Redesigning an antibody against a bacterial thioesterase-like protein

The target is a bacterial thioesterase-like protein: MSAGIAAPFDAYRDRVRAEWIDHNGHMNMGYYLVVFDWATDEFWRWIGLDDAHRRARRVTTFCLEAHVTYHREVREGDPLRFRTRLLAHDEKRVHFFHEMVHAEQAYLAATNEVLSLHVSQETRRGAPMAPEVLARLARIQAAHDALPRPAQVGRTMGLGAGPTTR

The starting antibody Fv, with heavy (HC) and light (LC) chains each numbered sequentially: VH: EVQLQESGPSLVKPSQTLSLTCSVTGDSITRNFWNWIRKFPGNKLEYMGYISYNGKTNYNPSLKSRISITRDTSKNQYYLQLNSVTTEDTATYYCARQNFPPIFDYWGQGTTLTVSS VL: DVLMTQTPLSLPVSLGDQASISCRSSQSYGESAPRNHLEWYLQKPGQSPKLLIYKASSLFSGVPDRFSGSGSGTDFTLKISRVEAEDLGVYYCFQSYERSYTFGAGTKLELK

Structure prediction before any mutation:
Amino acid sequence: MSAGIAAPFDAYRDRVRAEWIDHNGHMNMGYYLVVFDWATDEFWRWIGLDDAHRRARRVTTFCLEAHVTYHREVREGDPLRFRTRLLAHDEKRVHFFHEMVHAEQAYLAATNEVLSLHVSQETRRGAPMAPEVLARLARIQAAHDALPRPAQVGRTMGLGAGPTTR
Amino acid sequence: EVQLQESGPSLVKPSQTLSLTCSVTGDSITRNFWNWIRKFPGNKLEYMGYISYNGKTNYNPSLKSRISITRDTSKNQYYLQLNSVTTEDTATYYCARQNFPPIFDYWGQGTTLTVSS
Amino acid sequence: DVLMTQTPLSLPVSLGDQASISCRSSQSYGESAPRNHLEWYLQKPGQSPKLLIYKASSLFSGVPDRFSGSGSGTDFTLKISRVEAEDLGVYYCFQSYERSYTFGAGTKLELK
């Protein structure tokens, strides 16, 4: 049922660019989201929602929500590897999760949990994905349901469950 | 509307320093990345380098020993300096804005500079 | 370091023709990352270069949908479905994946 489906999707690679680094030598917080969006584009291509499909069907995707967690810094020139897993989907929406990993040292640098909506450009409203895309999402979902749920998924910001006294 | 315009001399002698100015209107050079690109006779384009919104520079390694890009934020201008020029530096020089995603979305009109005795 | 080879260097066409321009890199960058760092520019006669396509296949704002881009790894293609007079000029691919950012040599699209 999940034979031949990458679990997780792991094809996107990049390298920390000079442009992403601020004057302190740290990767700018906003550029993490840029690069995660590129990981999302590769994920869309992998499931069949590429630019040609979007043009032919007059569809697009809107990001509804993105949560980024920052775990460990990266430096200019560092090789990056991205892992993407499908968390859930329905006919119009896709919920997925990215990990940014240092490709040589294998540490988790950051994560990005995303909820996206498939939209008709004609109506400007949510619209069902094409049957071939939905069929592929169903196969991917079956393969990715076997993966451990990431600890970052569904996390709310806060100071943690500390004592309520004081 | 964002506009960039190159200015400077049209002729420089070999071994001297080439100096050009890019004047920017419609955007602040304290945002985005500000680039120099040149076109040689025969239509070959070469990327030269940038100065970023915070003054950080990044240069094409082939030019690193000779190039300097600087700015004056009060004039909203940035500058190209290329030392020890030869006739092979004869080109049309463009300034260009690099925006997110990293693309050159606005270009100046270009200025032709000849290196000749 | 990286050589971006464009073919053809000159492409004579009649208006209404389909046109296809190839760009190949001398080095493999892997599958996905190079497309995010691959652009196409057009320089029309008497004008400065203008962006057409970024991330290999995404049309820049205001670019007509008769333009399309595709490719990954080392091989990238720009297509024009029906050439119009305003499409004439020199087309350049550009890569920024490696630090030695590189333009292709250009493809001149011109009338027969």

Every structure and binding effect here is computed, not measured.

Problem: HC F33 rests against target E19, and LC N36 against target W38. Is HC F33->V + LC N36->T predicted to bind more strongly?

Solution: No, more weakly. The variant has no reliable placement on the target, and this step cannot tell us which swap is responsible.

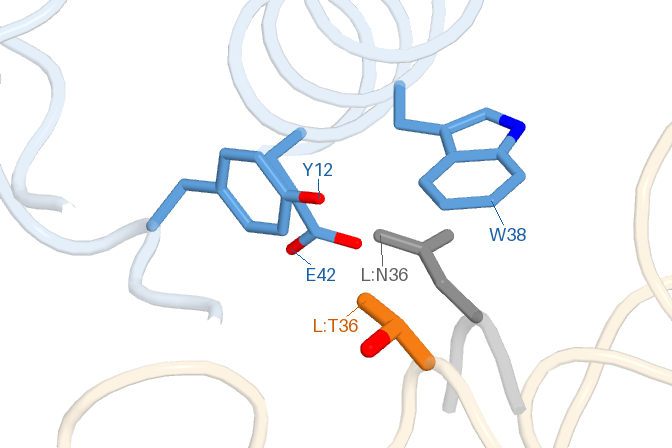
LC N36->T near target Y12, W38 and E42, with the old side chain gray, the new one orange and target residues blue. Only one of the repeated predictions is pictured each time, with dashes for its possible hydrogen bonds; some don't hold up in repeat predictions, and the text doesn't count them.

Problem: LC S57 touches and hydrogen-bonds to target D51. Does predicted binding go down after LC S57->P?

Solution: Yes, it drops, and the docking becomes uncertain. Proline cannot donate a hydrogen bond and restricts the backbone, either of which could matter beside an aspartate.

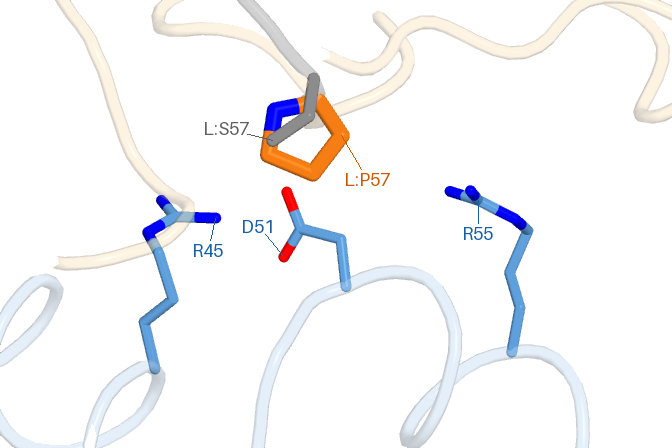
LC S57->P, overlaid on the earlier design's pose, near target R45, D51 and R55.

Problem: HC F33 lies against target E19, while the LC S96 backbone hydrogen-bonds to target R17. Should we expect HC F33->H + LC S96->T to leave binding intact?

Solution: Expect a change for the worse. No dependable pose emerges, so contacts cannot explain the result.

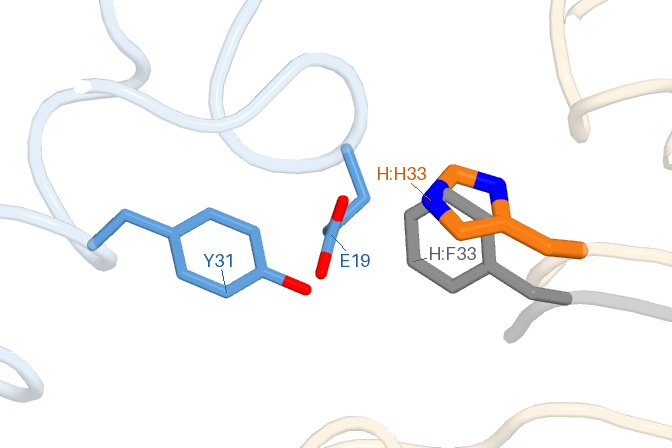
HC F33->H near target E19 and Y31.

Problem: How does HC F33->V alone, replacing the ring that meets target E19, affect predicted recognition?

Solution: Recognition suffers, again without a trustworthy pose. This swap is harmful by itself, perhaps because valine cannot cover the surface that phenylalanine does.

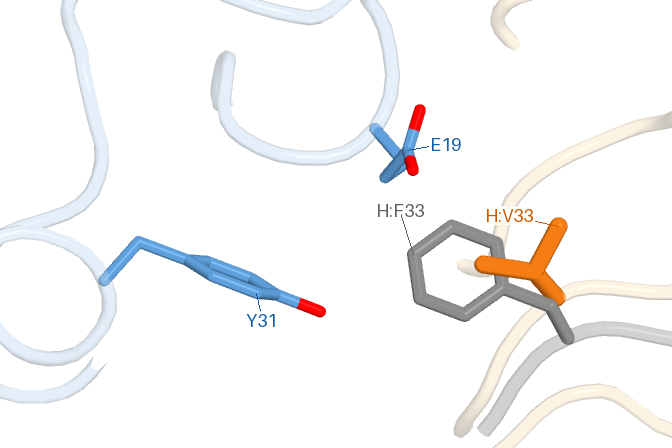
HC F33->V near target E19 and Y31.

Problem: LC Y97 leans on target R17 and bonds to it through its backbone, and LC Y101 hydrogen-bonds to target E19. Is LC Y97->H + LC Y101->E a predicted gain, loss or neutral?

Solution: A loss, with the binding geometry unresolved. Putting a glutamate near target E19 could cause repulsion, though neither swap is isolated.

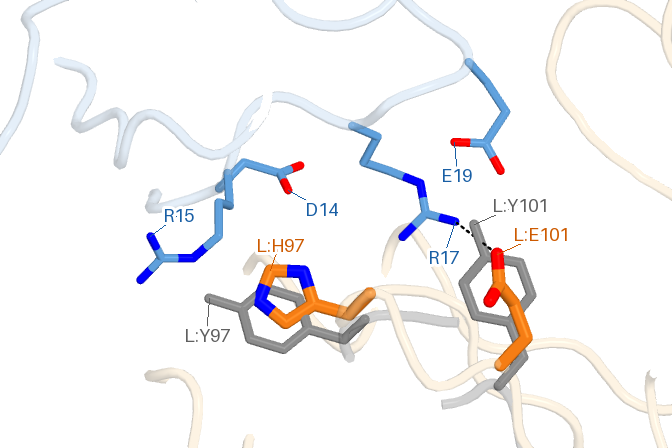
LC Y97->H + LC Y101->E near target D14, R15, R17 and E19.

Problem: LC H37 hydrogen-bonds to target D14 and R17 and sits against both, as well as W38. Is LC H37->Y a stronger binder in the model?

Solution: Yes, stronger, and it becomes the parent sequence. Tyrosine touches all three residues and keeps the D14 bond, though the R17 bond is absent here. Its larger ring may fill the site better. Elsewhere, HC N54 meets target H23, while LC S58 loses its bond to target D51 and LC R99 its salt bridge to target E76.

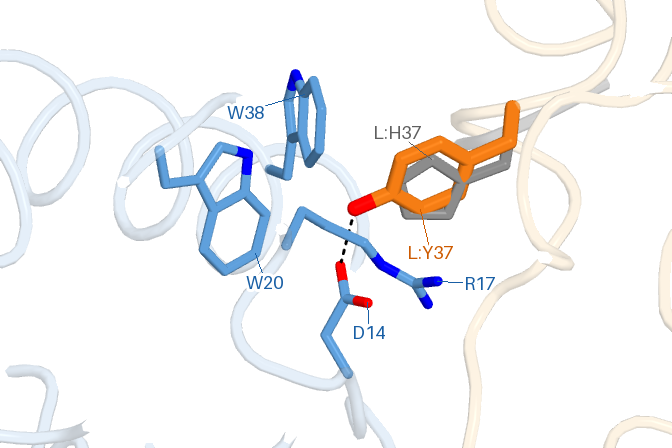
LC H37->Y near target D14, R17, W20 and W38.

Problem: HC N54 touches target H23, and LC Y97 holds target R17 by ring and backbone. Does modelled binding fall with HC N54->H + LC Y97->K?

Solution: Yes, sharply. HC H54 bonds to the backbone of target I21, but LC K97 only grazes R17, and HC P102 leaves target W38. Lysine beside arginine may be unfavorable, although either swap could contribute.

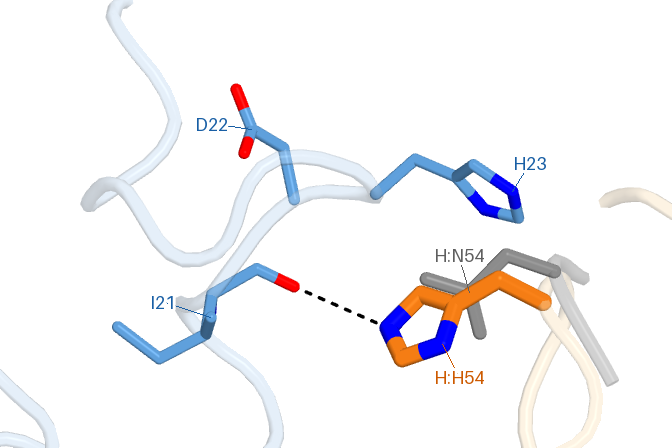
HC N54->H near target I21, D22 and H23.

Problem: Should we expect HC F33->R, at the position resting on target E19, to change binding?

Solution: Yes, for the worse. Arginine still touches E19 but forms no salt bridge. Together with the valine result, this suggests the phenyl ring's shape matters more than an opposite charge.

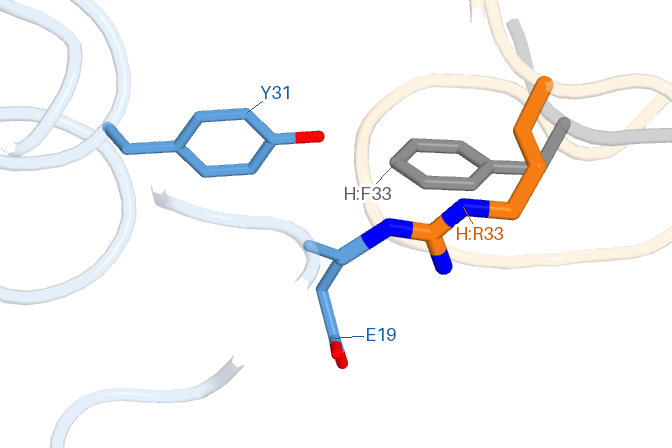
HC F33->R near target E19 and Y31.

Problem: HC P102 sits against target W38. What does HC P102->M do to predicted recognition?

Solution: Recognition improves, and the swap joins the parent sequence. Methionine contacts target E19 instead. Its flexible chain may fit there better, or removing proline may let the loop relax.

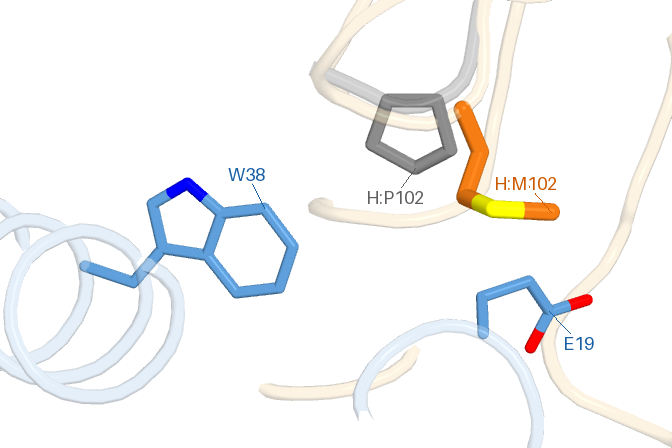
HC P102->M near target E19 and W38.

Problem: HC Q98 now only brushes target E19, and HC P101 lies on target W38. How should we label HC Q98->W + HC P101->L: predicted gain, loss or neutral?

Solution: A large gain, and both swaps enter the parent sequence. HC W98 settles against E19, HC L101 skims target V34, and the HC F100 backbone gains a hydrogen bond to target Y31. Added bulk and a reshaped loop may both help, so the credit belongs to the pair.

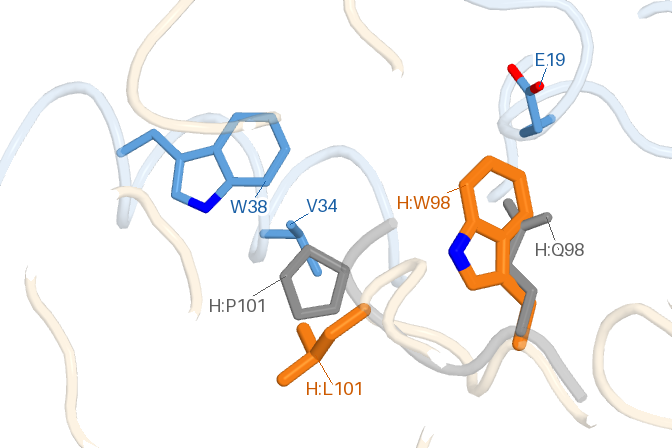
HC Q98->W + HC P101->L near target E19, V34 and W38.

Problem: HC W98 presses on target E19, and LC Y97 on target R17, which its backbone also bonds. Is HC W98->K + LC Y97->Q expected to bind more strongly?

Solution: No, it is weaker. HC K98 forms a salt bridge with E19, LC Q97 keeps the backbone bond, and LC A33 reaches target Y12. However, both rings' contacts vanish, as do the HC Y50 bond to E19 and the LC S32 contact with target E42. The new charge pair apparently cannot compensate.

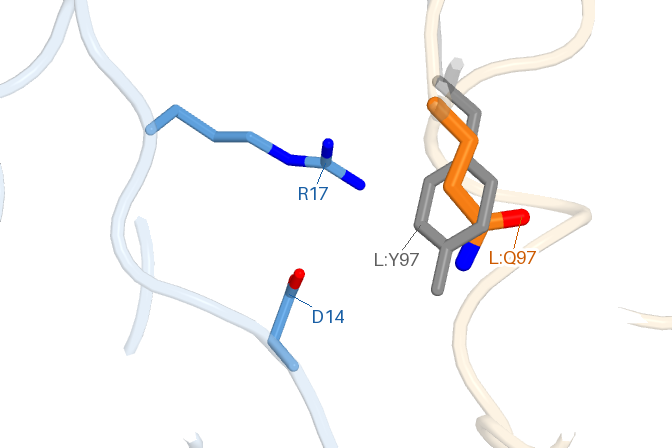
LC Y97->Q near target D14 and R17.

Problem: HC Y50 both touches and hydrogen-bonds to target E19. Does predicted binding decline after HC Y50->H?

Solution: No, it stays about level, and the parent sequence is kept. Histidine holds the contact without the bond, while HC F33 picks up target Y31. A ring may be enough here, or the new contact may offset the loss.

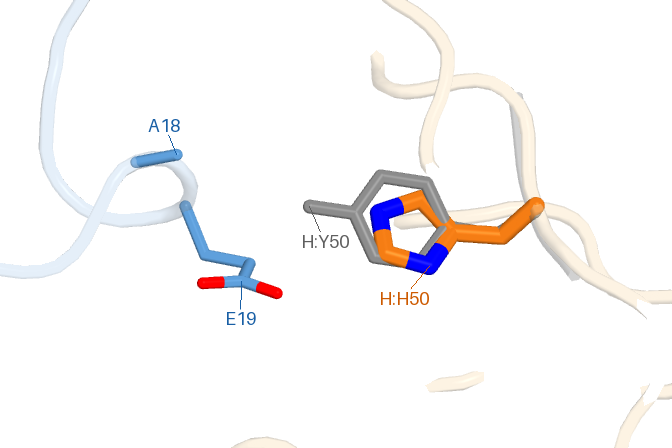
HC Y50->H near target A18 and E19.

Problem: HC W98 meets target E19, while HC F100 nestles against target G30, Y31 and V34, its backbone bonded to Y31. Should we expect binding to survive HC W98->Q + HC F100->W unchanged?

Solution: Expect it to get much worse. HC Q98 has no lasting contact, and HC W100 retains only Y31, bond included. LC R99 regains its salt bridge to target E76, but the lost packing probably outweighs that. Blame cannot be divided between the swaps.

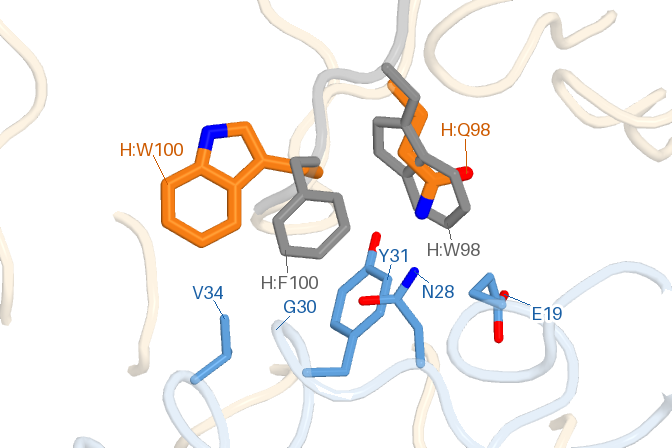
HC W98->Q + HC F100->W near target E19, N28, G30, Y31 and V34.

Problem: HC M102 touches target E19, and LC Y97 supplies packing and a backbone bond to target R17. How does HC M102->F + LC Y97->M affect modelled recognition?

Solution: Recognition suffers. HC F102 reaches target E19, W20, Y31 and W38, and HC N58 bonds to E19, but LC M97 hardly reaches R17. Losing that hold may cost more than the additions provide, or phenylalanine may crowd the site.

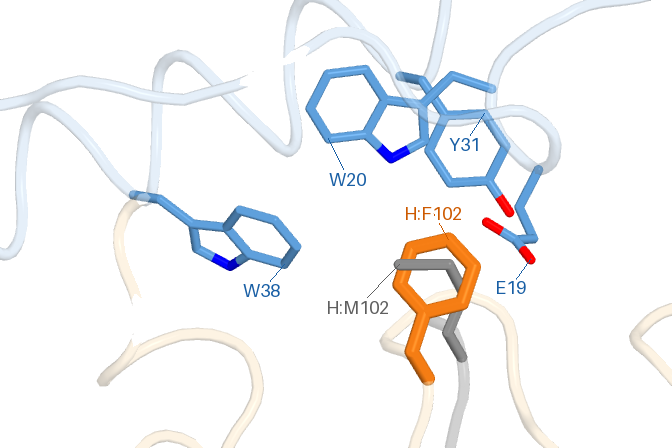
HC M102->F near target E19, W20, Y31 and W38.

Problem: LC Y37 lies against target D14, R17 and W38, and in the current model hydrogen-bonds to the first two. LC E98 has no persistent contact. Is LC Y37->R + LC E98->D a predicted gain, loss or neutral?

Solution: A loss. LC R37 forms a salt bridge with D14 and still touches R17 and W38, but brings positive charge close to R17. That repulsion is a plausible cause, since LC D98 stays off the target, though an indirect effect is possible. New contacts from HC M102 to target W20 and LC N36 to target Y12 do not rescue it.

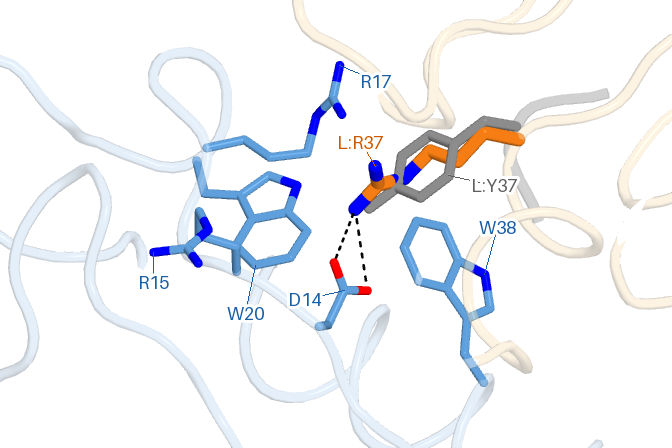
LC Y37->R near target D14, R15, R17, W20 and W38.

Problem: HC N54 lightly touches target I21, D22 and H23, and LC N36 rests on target W38. Is HC N54->A + LC N36->I a stronger predicted binder?

Solution: No, it is far weaker. Neither new residue keeps a stable contact, and LC S32 and R35 both lose target E42. HC F33 and Y53 gain target Y31, and HC M102 gains target R17. The first LC loop may have shifted, but neither swap is tested alone.

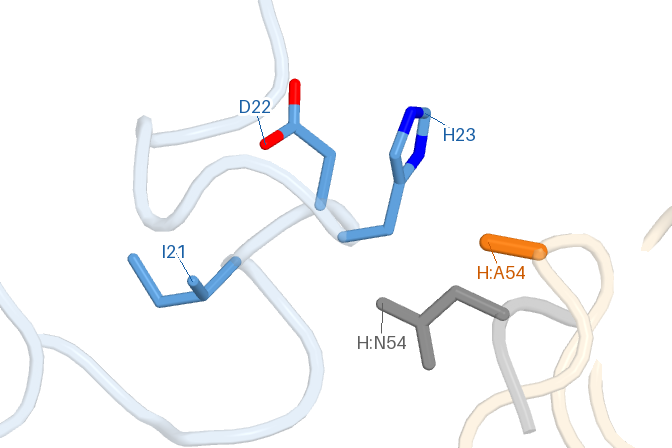
HC N54->A near target I21, D22 and H23.

The best design carries LC H37->Y + HC Q98->W + HC P101->L + HC P102->M. It is predicted to bind far better than the start, with a confidently modelled interface: VH: EVQLQESGPSLVKPSQTLSLTCSVTGDSITRNFWNWIRKFPGNKLEYMGYISYNGKTNYNPSLKSRISITRDTSKNQYYLQLNSVTTEDTATYYCARWNFLMIFDYWGQGTTLTVSS VL: DVLMTQTPLSLPVSLGDQASISCRSSQSYGESAPRNYLEWYLQKPGQSPKLLIYKASSLFSGVPDRFSGSGSGTDFTLKISRVEAEDLGVYYCFQSYERSYTFGAGTKLELK

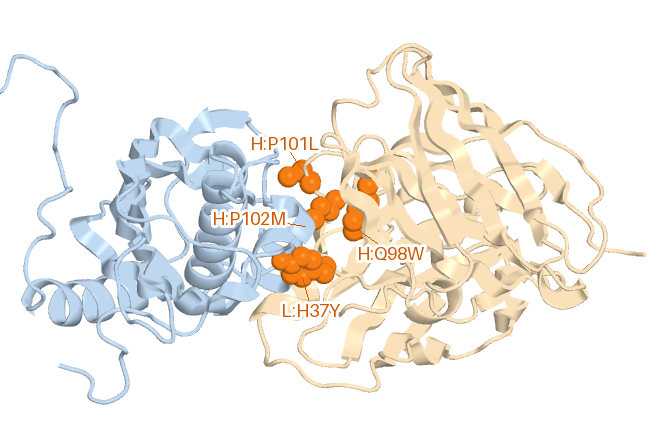
The whole final complex, with the target pale blue, the binder pale orange and side chains that differ from the start as orange spheres.

So what does this target want? The predictions favor surrounding target E19 with large, uncharged side chains: HC F33, W98 and M102, with hydrogen bonds from HC Y50 and LC Y101. Histidine is tolerated at HC 50. Next door, HC F100 covers target G30, Y31 and V34, in a loop that fares better with leucine and methionine at 101 and 102 alongside W98.

Around target D14, R17 and W38, the predictions favor tyrosine at LC 37. They also support keeping LC Y97 and N36, although these were only replaced alongside other swaps. On the acidic flank, LC R35 and K55 pair with target E42 and D41, and the small hydroxyl of LC S57 serves target D51.

The models argue against proline at LC 57, valine or arginine at HC 33, and probably positive charge beside target R17. Above all, be wary of trading a well-seated ring for a charge: even where a new salt bridge forms, those variants are predicted to bind less well.